The target is a TIGR03619 family F420-dependent LLM class oxidoreductase from Bacteria, or possibly one domain of it.

Target sequence: MTKTKIGITMMVADFAMEPSELAREIEARGFESFWVPEHSNIPVSRETPWPGSLTGEPLPEEYSHLHDAFVVLAMAAAVTTKLRLGASVLLPAQRDAIWTSKQISSLDFLSKGRLEIGVGVGWNREELASHGTAFPDRWQRTRETVEAMRELWANEVGSYSGKFVNIAPTWQWPKPAQPSGPPIHLGGGTGPRLLGEVAQWADGWLPISARPSLASRLVLLREACERAGRDYNRMKISVFGANTTADGLSNLFEEGITRAVLTLPPAKRDVILPLLDEWAATKDQVLARVG

Starting binder, a minibinder of 88 residues: GMTEEEKEELLEMLRELLEKVREERKKNPTEDTKDAELYLEWLIEMVENDTDSDKDVLYNVKEYMIMRGDDSERFKALNAFAAAIYLQ

The two are predicted to dock like this:
Amino acid sequence: MTKTKIGITMMVADFAMEPSELAREIEARGFESFWVPEHSNIPVSRETPWPGSLTGEPLPEEYSHLHDAFVVLAMAAAVTTKLRLGASVLLPAQRDAIWTSKQISSLDFLSKGRLEIGVGVGWNREELASHGTAFPDRWQRTRETVEAMRELWANEVGSYSGKFVNIAPTWQWPKPAQPSGPPIHLGGGTGPRLLGEVAQWADGWLPISARPSLASRLVLLREACERAGRDYNRMKISVFGANTTADGLSNLFEEGITRAVLTLPPAKRDVILPLLDEWAATKDQVLARVG
Amino acid sequence: GMTEEEKEELLEMLRELLEKVREERKKNPTEDTKDAELYLEWLIEMVENDTDSDKDVLYNVKEYMIMRGDDSERFKALNAFAAAIYLQ
């Protein structure tokens, strides 16, 4: 199996390249995966700072223009055959567990097991509030929603009883094509709380920024896995916003990551296709170096 | 990058926050305040030992603020602090 996994993400805004066409072009160039973000809405009242800002930069406009993640992924699934399809990240604390489980299981079934699910707890206090979620509850609601969905996927009759998510015994089909459901990754941070949660229940970690000293973060994750009794070597690590140079990518894989995801600007076809061509050539160089 | 004076200014803020979290934990220990204490200790060590780039340090301080749901005044101060370092 290919050791080097290089995928693509874009803020799939309504003014950017059509995402099903994009998925075809990504697959045609041999990229391993395509990832899309989720924001249901951007409240006008937002005072919560954008975590991507270093010096006070405003929230980019594309954040309020994003297509729905499941709609995009379904359209992408219909026009591709091998490309893995992912969300990075869904916001389970803002969602109903039963409906989200149904969407995920249906898409995984229909795509013949190509779905991967990155989840985050959410940074936008006002967006969470739009869905009735108090900001302190976001960690537990995320965990309970994931646990509940896994119960629905694993059992003919599923049920769940938690503080926030409660599901009386129920049937829900289809079940995912992947035997345990799609892999569920956790992203949205690099700190001790997030890495502790990754170690306890996630299949992988999605560091959203490649600029931190990854080595120190990997030590923290290994330590968290040891405390949780989980095998660090089974963790999937997918770095988003990865350096687009062959040297930069080769160095990341030498550090032991599982996947690098390159970030396209939310632009039209004329900008996107040359970047994909350039990055496909870079991908081939990296594959030749690391195997 | 940060000067030694700027690093000490940041450390003073982080130590003040840590002291406040530790006082909170004495009265009402919770998982959230345990996480906050661990994160702040990690941030202080990161700055003291120069283990990460200055940009990475600032991004991680912002991650802490979001985790705690801290007020926007600290974010404004951090943005101004970063602007003084990188824009001037």

Every structure here, and every verdict on binding, comes from a structure prediction model's assessment of each variant; nothing is measured.

Problem. Take the starting design as the template, the running best against which each step is compared. Asn60 and Lys62 both sit on the binder's helix 3. Asn60 hydrogen-bonds to the target's Thr190 and Arg217. The side chain of Lys62 hydrogen-bonds to the backbone of the target's Ser53 and Leu54 and rests against Leu54. How is predicted binding affected by serine in place of Asn60 together with leucine in place of Lys62?

Solution. Negatively: predicted binding is worse, and the template stays as it is. In the model, Ser60 keeps the bond to Arg217 but loses Thr190. Leu62 still rests against Leu54, but its backbone hydrogen bonds are gone. The whole pose shifts, and the binder's Phe75 loses its contact with the target's Pro49. A likely factor is that leucine's nonpolar side chain cannot hydrogen-bond, though the paired mutations can't be separated.

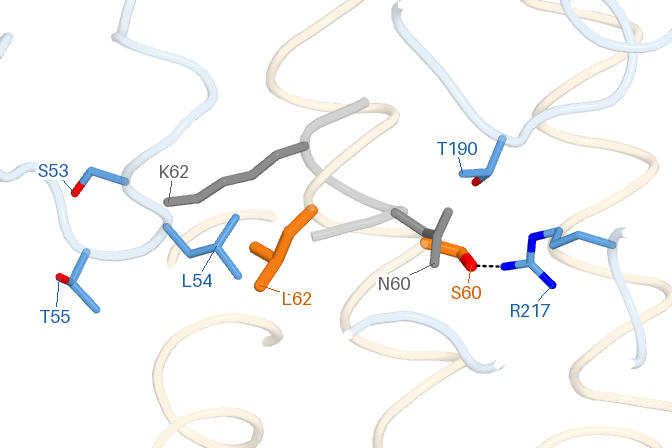
Close-up of serine in place of Asn60 and leucine in place of Lys62, with the old side chains gray, the new ones orange, and the target's Ser53, Leu54, Thr55, Thr190 and Arg217 blue. Only one of the repeated predictions is pictured each time, with dashes for its possible hydrogen bonds; the discussion ignores those that don't recur across predictions.

Problem. Asp52 lies in a binder loop and forms a salt bridge with the target's Arg217. Lys62 makes the contacts with Ser53 and Leu54 described above. Real talk: is glutamate in place of Asp52, with leucine in place of Lys62, bad news for predicted binding?

Solution. Yes, predicted binding suffers badly, and the template is unchanged. The modelled pose is too uncertain to yield new contacts. Glutamate keeps the negative charge, so lost charge is not the explanation at position 52. The loss of lysine's hydrogen-bonding group may contribute, but the step does not isolate it.

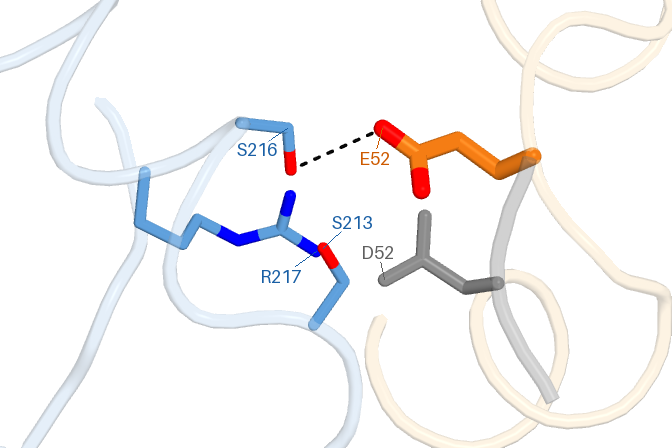
Close-up of glutamate in place of Asp52, with the target's Ser213, Ser216 and Arg217.

Problem. Leu58 on helix 3 packs against the target's Leu54. Ala82 on helix 4 touches Leu54 and Thr55. Briefly: threonine in place of Leu58, leucine in place of Ala82, and predicted binding?

Solution. The pair impairs it, and the template stays. No new contacts can be read reliably from this model. One mutation trims a nonpolar side chain and the other enlarges one, both beside Leu54, so a poorer fit there is a reasonable inference. Which of the two matters more remains open.

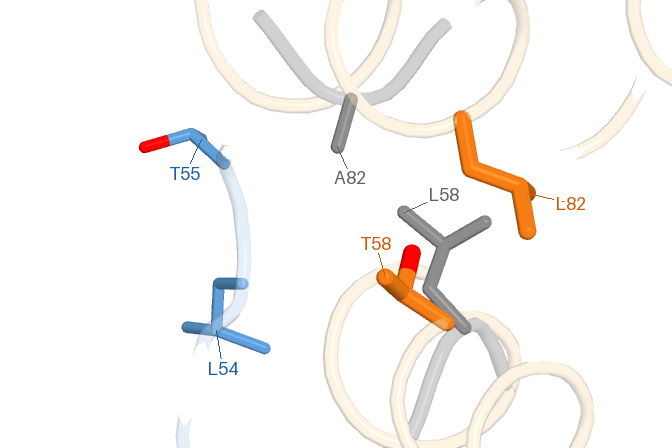
Close-up of threonine in place of Leu58 and leucine in place of Ala82, with the target's Leu54 and Thr55.

Problem. Asp35 on helix 2 lies against the target's Arg193 and forms a salt bridge with it. Thr51, in a loop, makes only slight contact with the target's Ser213. If you tried tyrosine in place of Asp35 and histidine in place of Thr51, what outcome for predicted binding would you anticipate?

Solution. A steep decline; the template holds. The model does not place the altered interface with confidence, so the new contacts are unknown. Tyrosine has no negative charge to pair with Arg193, which may be part of the cause, but histidine arrives in the same step.

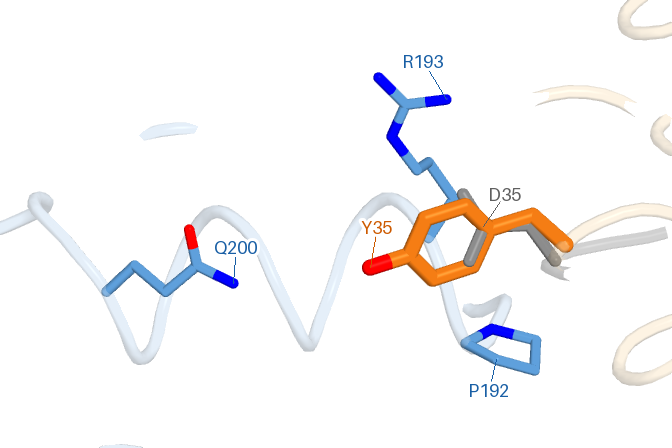
Close-up of tyrosine in place of Asp35, with the target's Pro192, Arg193 and Gln200.

Problem. Serine in place of Asn60 returns, now joined by arginine in place of Asn79. Asn60 bonds to the target's Thr190 and Arg217, while Asn79, on helix 4, rests on Thr55 and Gly56. How is predicted binding affected?

Solution. It isn't, really: the prediction comes out about level, and the template is kept. Ser60 again holds only Arg217, and Arg79 finds no lasting partner on the target. Elsewhere, the binder's Asp32 gains a salt bridge with Arg138, while Asp35 loses its own with Arg193. Such gains and losses may roughly cancel.

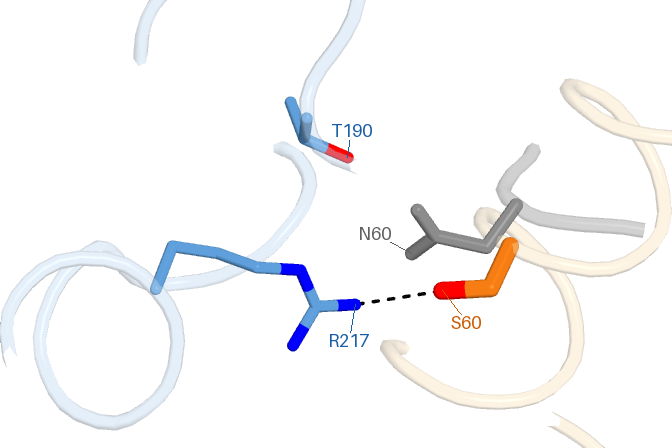
Close-up of serine in place of Asn60, with the target's Thr190 and Arg217.

Problem. Gly69, in the loop after helix 3, grazes the target's Arg125. Leu87, in the loop near the binder's end, packs against Thr55. Real talk: is asparagine in place of Gly69, with isoleucine in place of Leu87, bad news for predicted binding?

Solution. Yes, predicted binding is worse, and the template does not change. The model leaves the new contacts unresolved. Isoleucine resembles leucine in size and polarity, whereas asparagine adds a side chain where glycine has none. That may disturb the loop, but the pair is not separated.

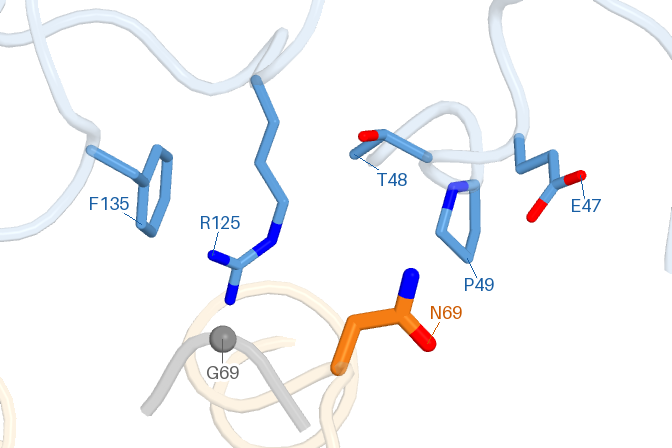
Close-up of asparagine in place of Gly69, with the target's Glu47, Thr48, Pro49, Arg125 and Phe135.

Problem. Two positions on helix 3 change. Tyr59 packs against the target's Leu54 and Arg211, and Met67 makes only slight contact with Arg138. Briefly: tryptophan in place of Tyr59, glutamate in place of Met67, and predicted binding?

Solution. The pair improves it, and both mutations enter the template. Trp59 now covers Gly52, Ser53, Leu54, Arg211 and Pro212. The side chain of Glu67 hydrogen-bonds to the backbone of Gly191, Arg193 and Leu194, while its own backbone bonds to Arg138. These gains outweigh the loss of Asp35's salt bridge with Arg193. A larger aromatic surface and a new hydrogen-bonding group plausibly both help, in unknown shares.

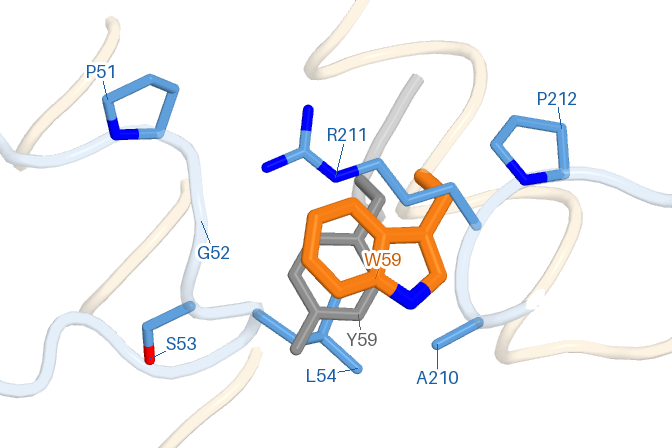
Close-up of tryptophan in place of Tyr59, with the target's Pro51, Gly52, Ser53, Leu54, Ala210, Arg211 and Pro212.

Problem. In the new template, Tyr39 on helix 2 packs against the target's Pro192 and Arg217 and hydrogen-bonds to Arg217. If you tried serine in place of Tyr39, what outcome for predicted binding would you anticipate?

Solution. A large decline, and the template stays. The pose is too unsure to show what Ser39 touches. This mutation stands alone, so the predicted loss belongs to it. Serine is small and lacks the aromatic ring, so lost packing surface is the likely reason.

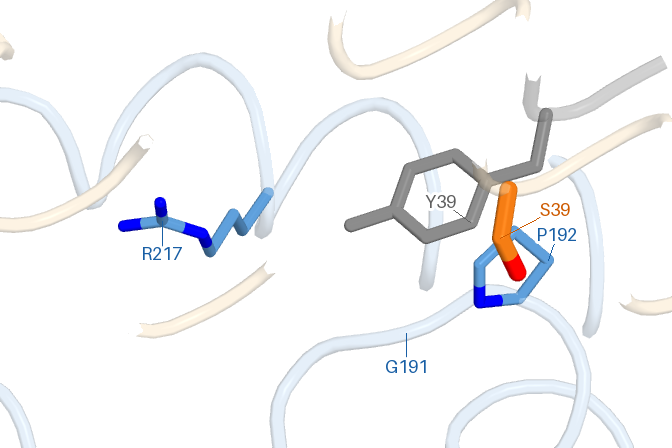
Close-up of serine in place of Tyr39, with the target's Gly191, Pro192 and Arg217.

Problem. Ile66 on helix 3 packs against the target's Pro51, and its backbone hydrogen-bonds to Arg138. How is predicted binding affected by valine in place of Ile66?

Solution. Positively: predicted binding improves, and Val66 joins the template. The backbone bond to Arg138 survives, but the packing on Pro51 drops away. The contacts therefore do not explain the gain; perhaps the slightly smaller side chain simply fits better.

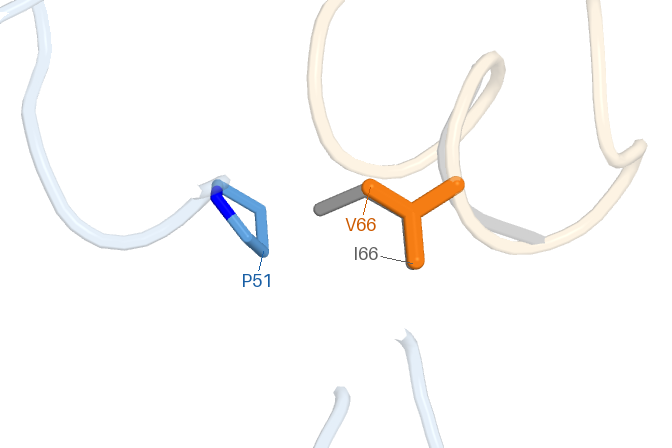
Close-up of valine in place of Ile66, with the target's Pro51.

Problem. Phe75 on helix 4 packs against the target's Pro49 and Pro51, and Leu87 lies on Thr55. Real talk: is asparagine in place of Phe75, with isoleucine in place of Leu87, bad news for predicted binding?

Solution. Yes, predicted binding falls a long way, and the template is retained. Asn75 keeps Pro49 but loses Pro51, and Ile87 has no lasting contact. Asp35 regains its salt bridge with Arg193, yet Lys62, Val66 and Glu67 each lose a hydrogen bond. Asparagine is polar and has no aromatic ring to cover the prolines, a probable cause, though Ile87 may share it.

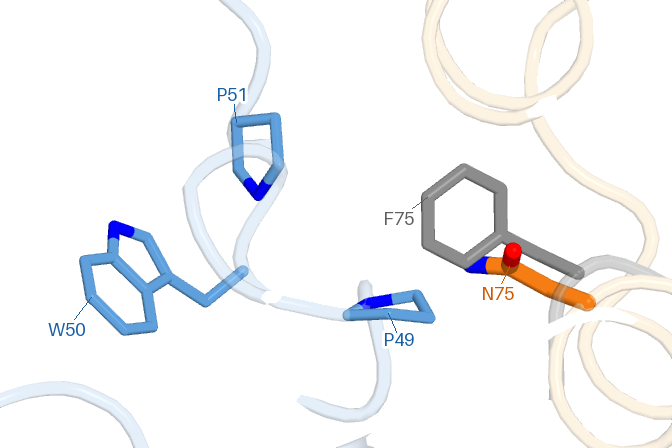
Close-up of asparagine in place of Phe75, with the target's Pro49, Trp50 and Pro51.

Problem. Glu31 and Met46 are both on helix 2, and neither has a lasting contact with the target. Briefly: proline in place of Glu31, glutamate in place of Met46, and predicted binding?

Solution. The pair impairs it severely, so the template stands. The model gives no dependable view of the new interface, and there were no direct contacts to lose. Proline often disrupts helices, which may matter here, but Glu46 could be equally responsible.

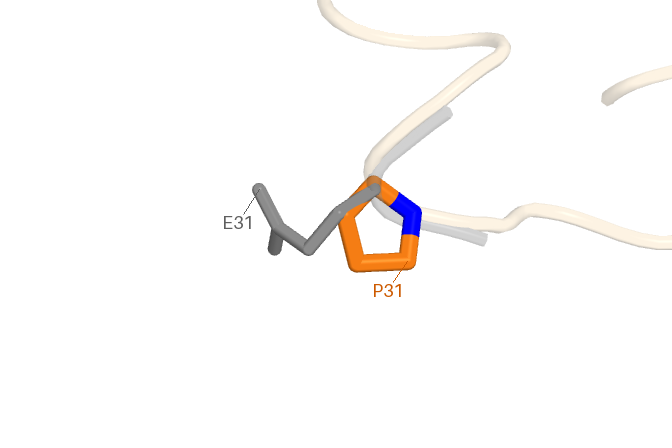
Close-up of proline in place of Glu31, where no target residue is close enough to be drawn.

Problem. Asn60 now packs against the target's Pro212 and hydrogen-bonds to Arg217. Phe81, on helix 4, has no steady target contact. If you tried serine in place of Asn60 and leucine in place of Phe81, what outcome for predicted binding would you anticipate?

Solution. A large improvement, and both mutations pass into the template. Ser60 keeps Arg217 but gives up Pro212, and Leu81 still touches nothing on the target. The gains lie elsewhere: Tyr39 reaches Leu220, Trp42 reaches Ser216, and Asp56 hydrogen-bonds to Ser213. These may account for the improvement, but how the two mutations bring them about is unclear.

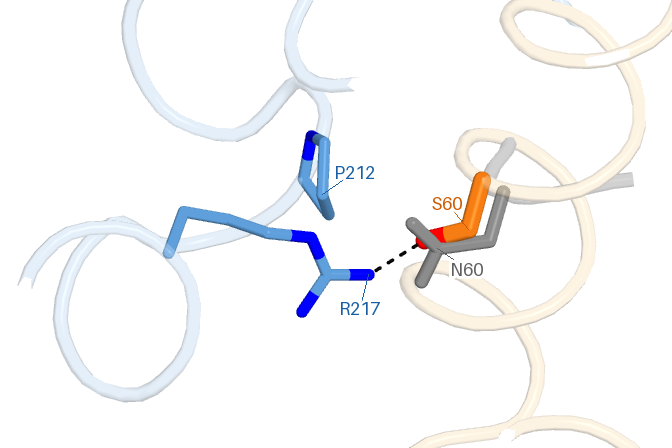
Close-up of serine in place of Asn60, with the target's Pro212 and Arg217.

Problem. Glutamate in place of Met46 is now tried by itself. Met46 still has no steady contact with the target. How is predicted binding affected?

Solution. Negatively, and by a wide margin; the template remains. Glu46 touches nothing on the target either, and the only listed loss is Glu67's packing on Pro192. So small a change does not explain the result. Putting a charge where a nonpolar side chain was may unsettle the binder itself.

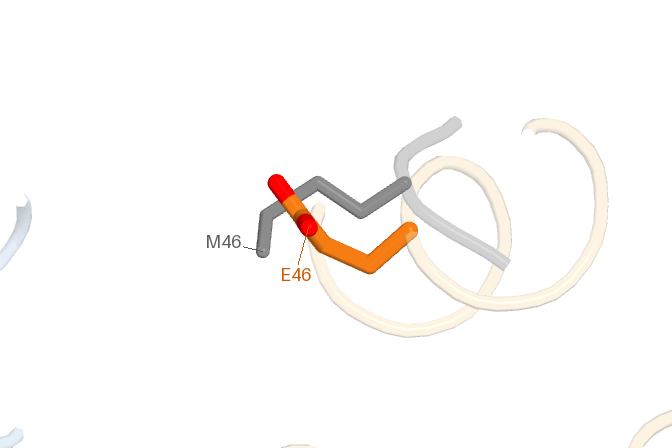
Close-up of glutamate in place of Met46, where no target residue is close enough to be drawn.

Problem. The same glutamate in place of Met46 is paired with histidine in place of Arg68, a helix 3 residue without a steady target contact. Real talk: is this bad news for predicted binding?

Solution. Yes, predicted binding is worse, and the template is kept. Glu46 grazes the target's Ser216 and His68 grazes Arg125. Glu31 and Asp35 gain salt bridges with Arg193, but Asp32 loses its own, Tyr39 loses Leu220 and Trp42 loses Ser216. Weaker aromatic packing may outweigh the added charge pairs.

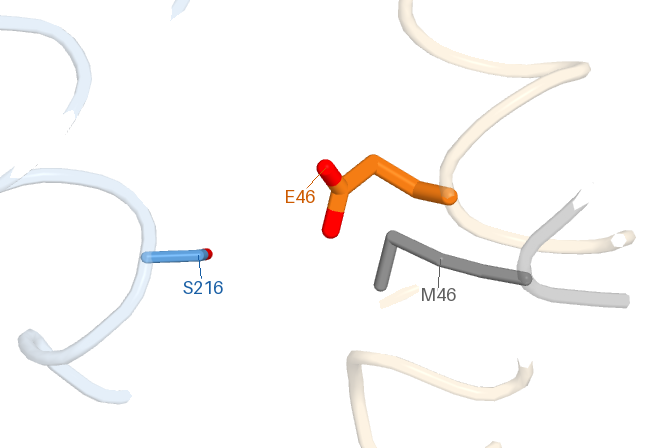
Close-up of glutamate in place of Met46, with the target's Ser216.

The best design overall is the template carrying Trp59, Ser60, Val66, Glu67 and Leu81, and its predicted binding is far better than that of the starting design.

Final binder sequence: GMTEEEKEELLEMLRELLEKVREERKKNPTEDTKDAELYLEWLIEMVENDTDSDKDVLWSVKEYMVERGDDSERFKALNALAAAIYLQ

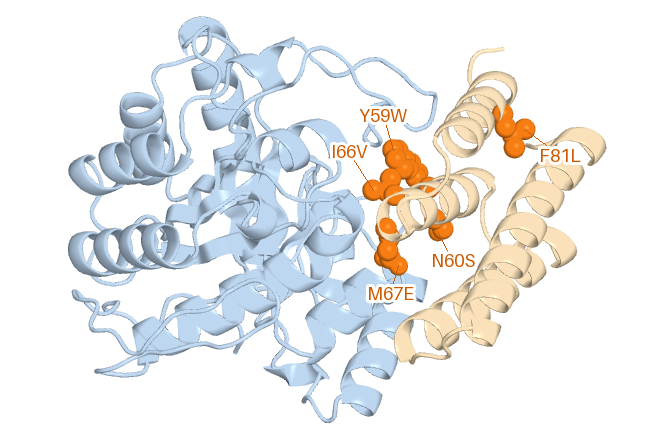
The whole final complex, with the target pale blue, the binder pale orange, and the side chains that differ from the start shown as orange spheres.

What does this target want from a binder? The predictions favor broad aromatic side chains on helix 2 and helix 3: Tyr39 and Trp42 against Pro192, Arg217 and Leu220, and Trp59 across Gly52 to Leu54, Arg211 and Pro212. Only the mutation of Tyr39 is tested alone. On helix 4, Phe75 suits the prolines at 49 and 51, and small Ala82 sits beside Leu54 and Thr55; replacing either goes badly, but always with a partner mutation.

Between these, helix 3 needs side chains that can hydrogen-bond. Lys62 holds the backbone of Ser53 and Leu54, and both steps that replace it with leucine fare worse, though never in isolation. Glu63 bonds to Thr190 but is never varied. Glu67 holds the backbone of Arg193 and Leu194. Serine is acceptable at position 60, where its results range with its partners, and valine is favored at 66.

The predictions advise against glutamate at position 46, even though Met46 does not touch the target, and against trading Tyr39 for something small. Salt bridges to Arg193 deserve less trust: they move among Glu31, Asp32 and Asp35, and gaining them does not rescue a weakened design.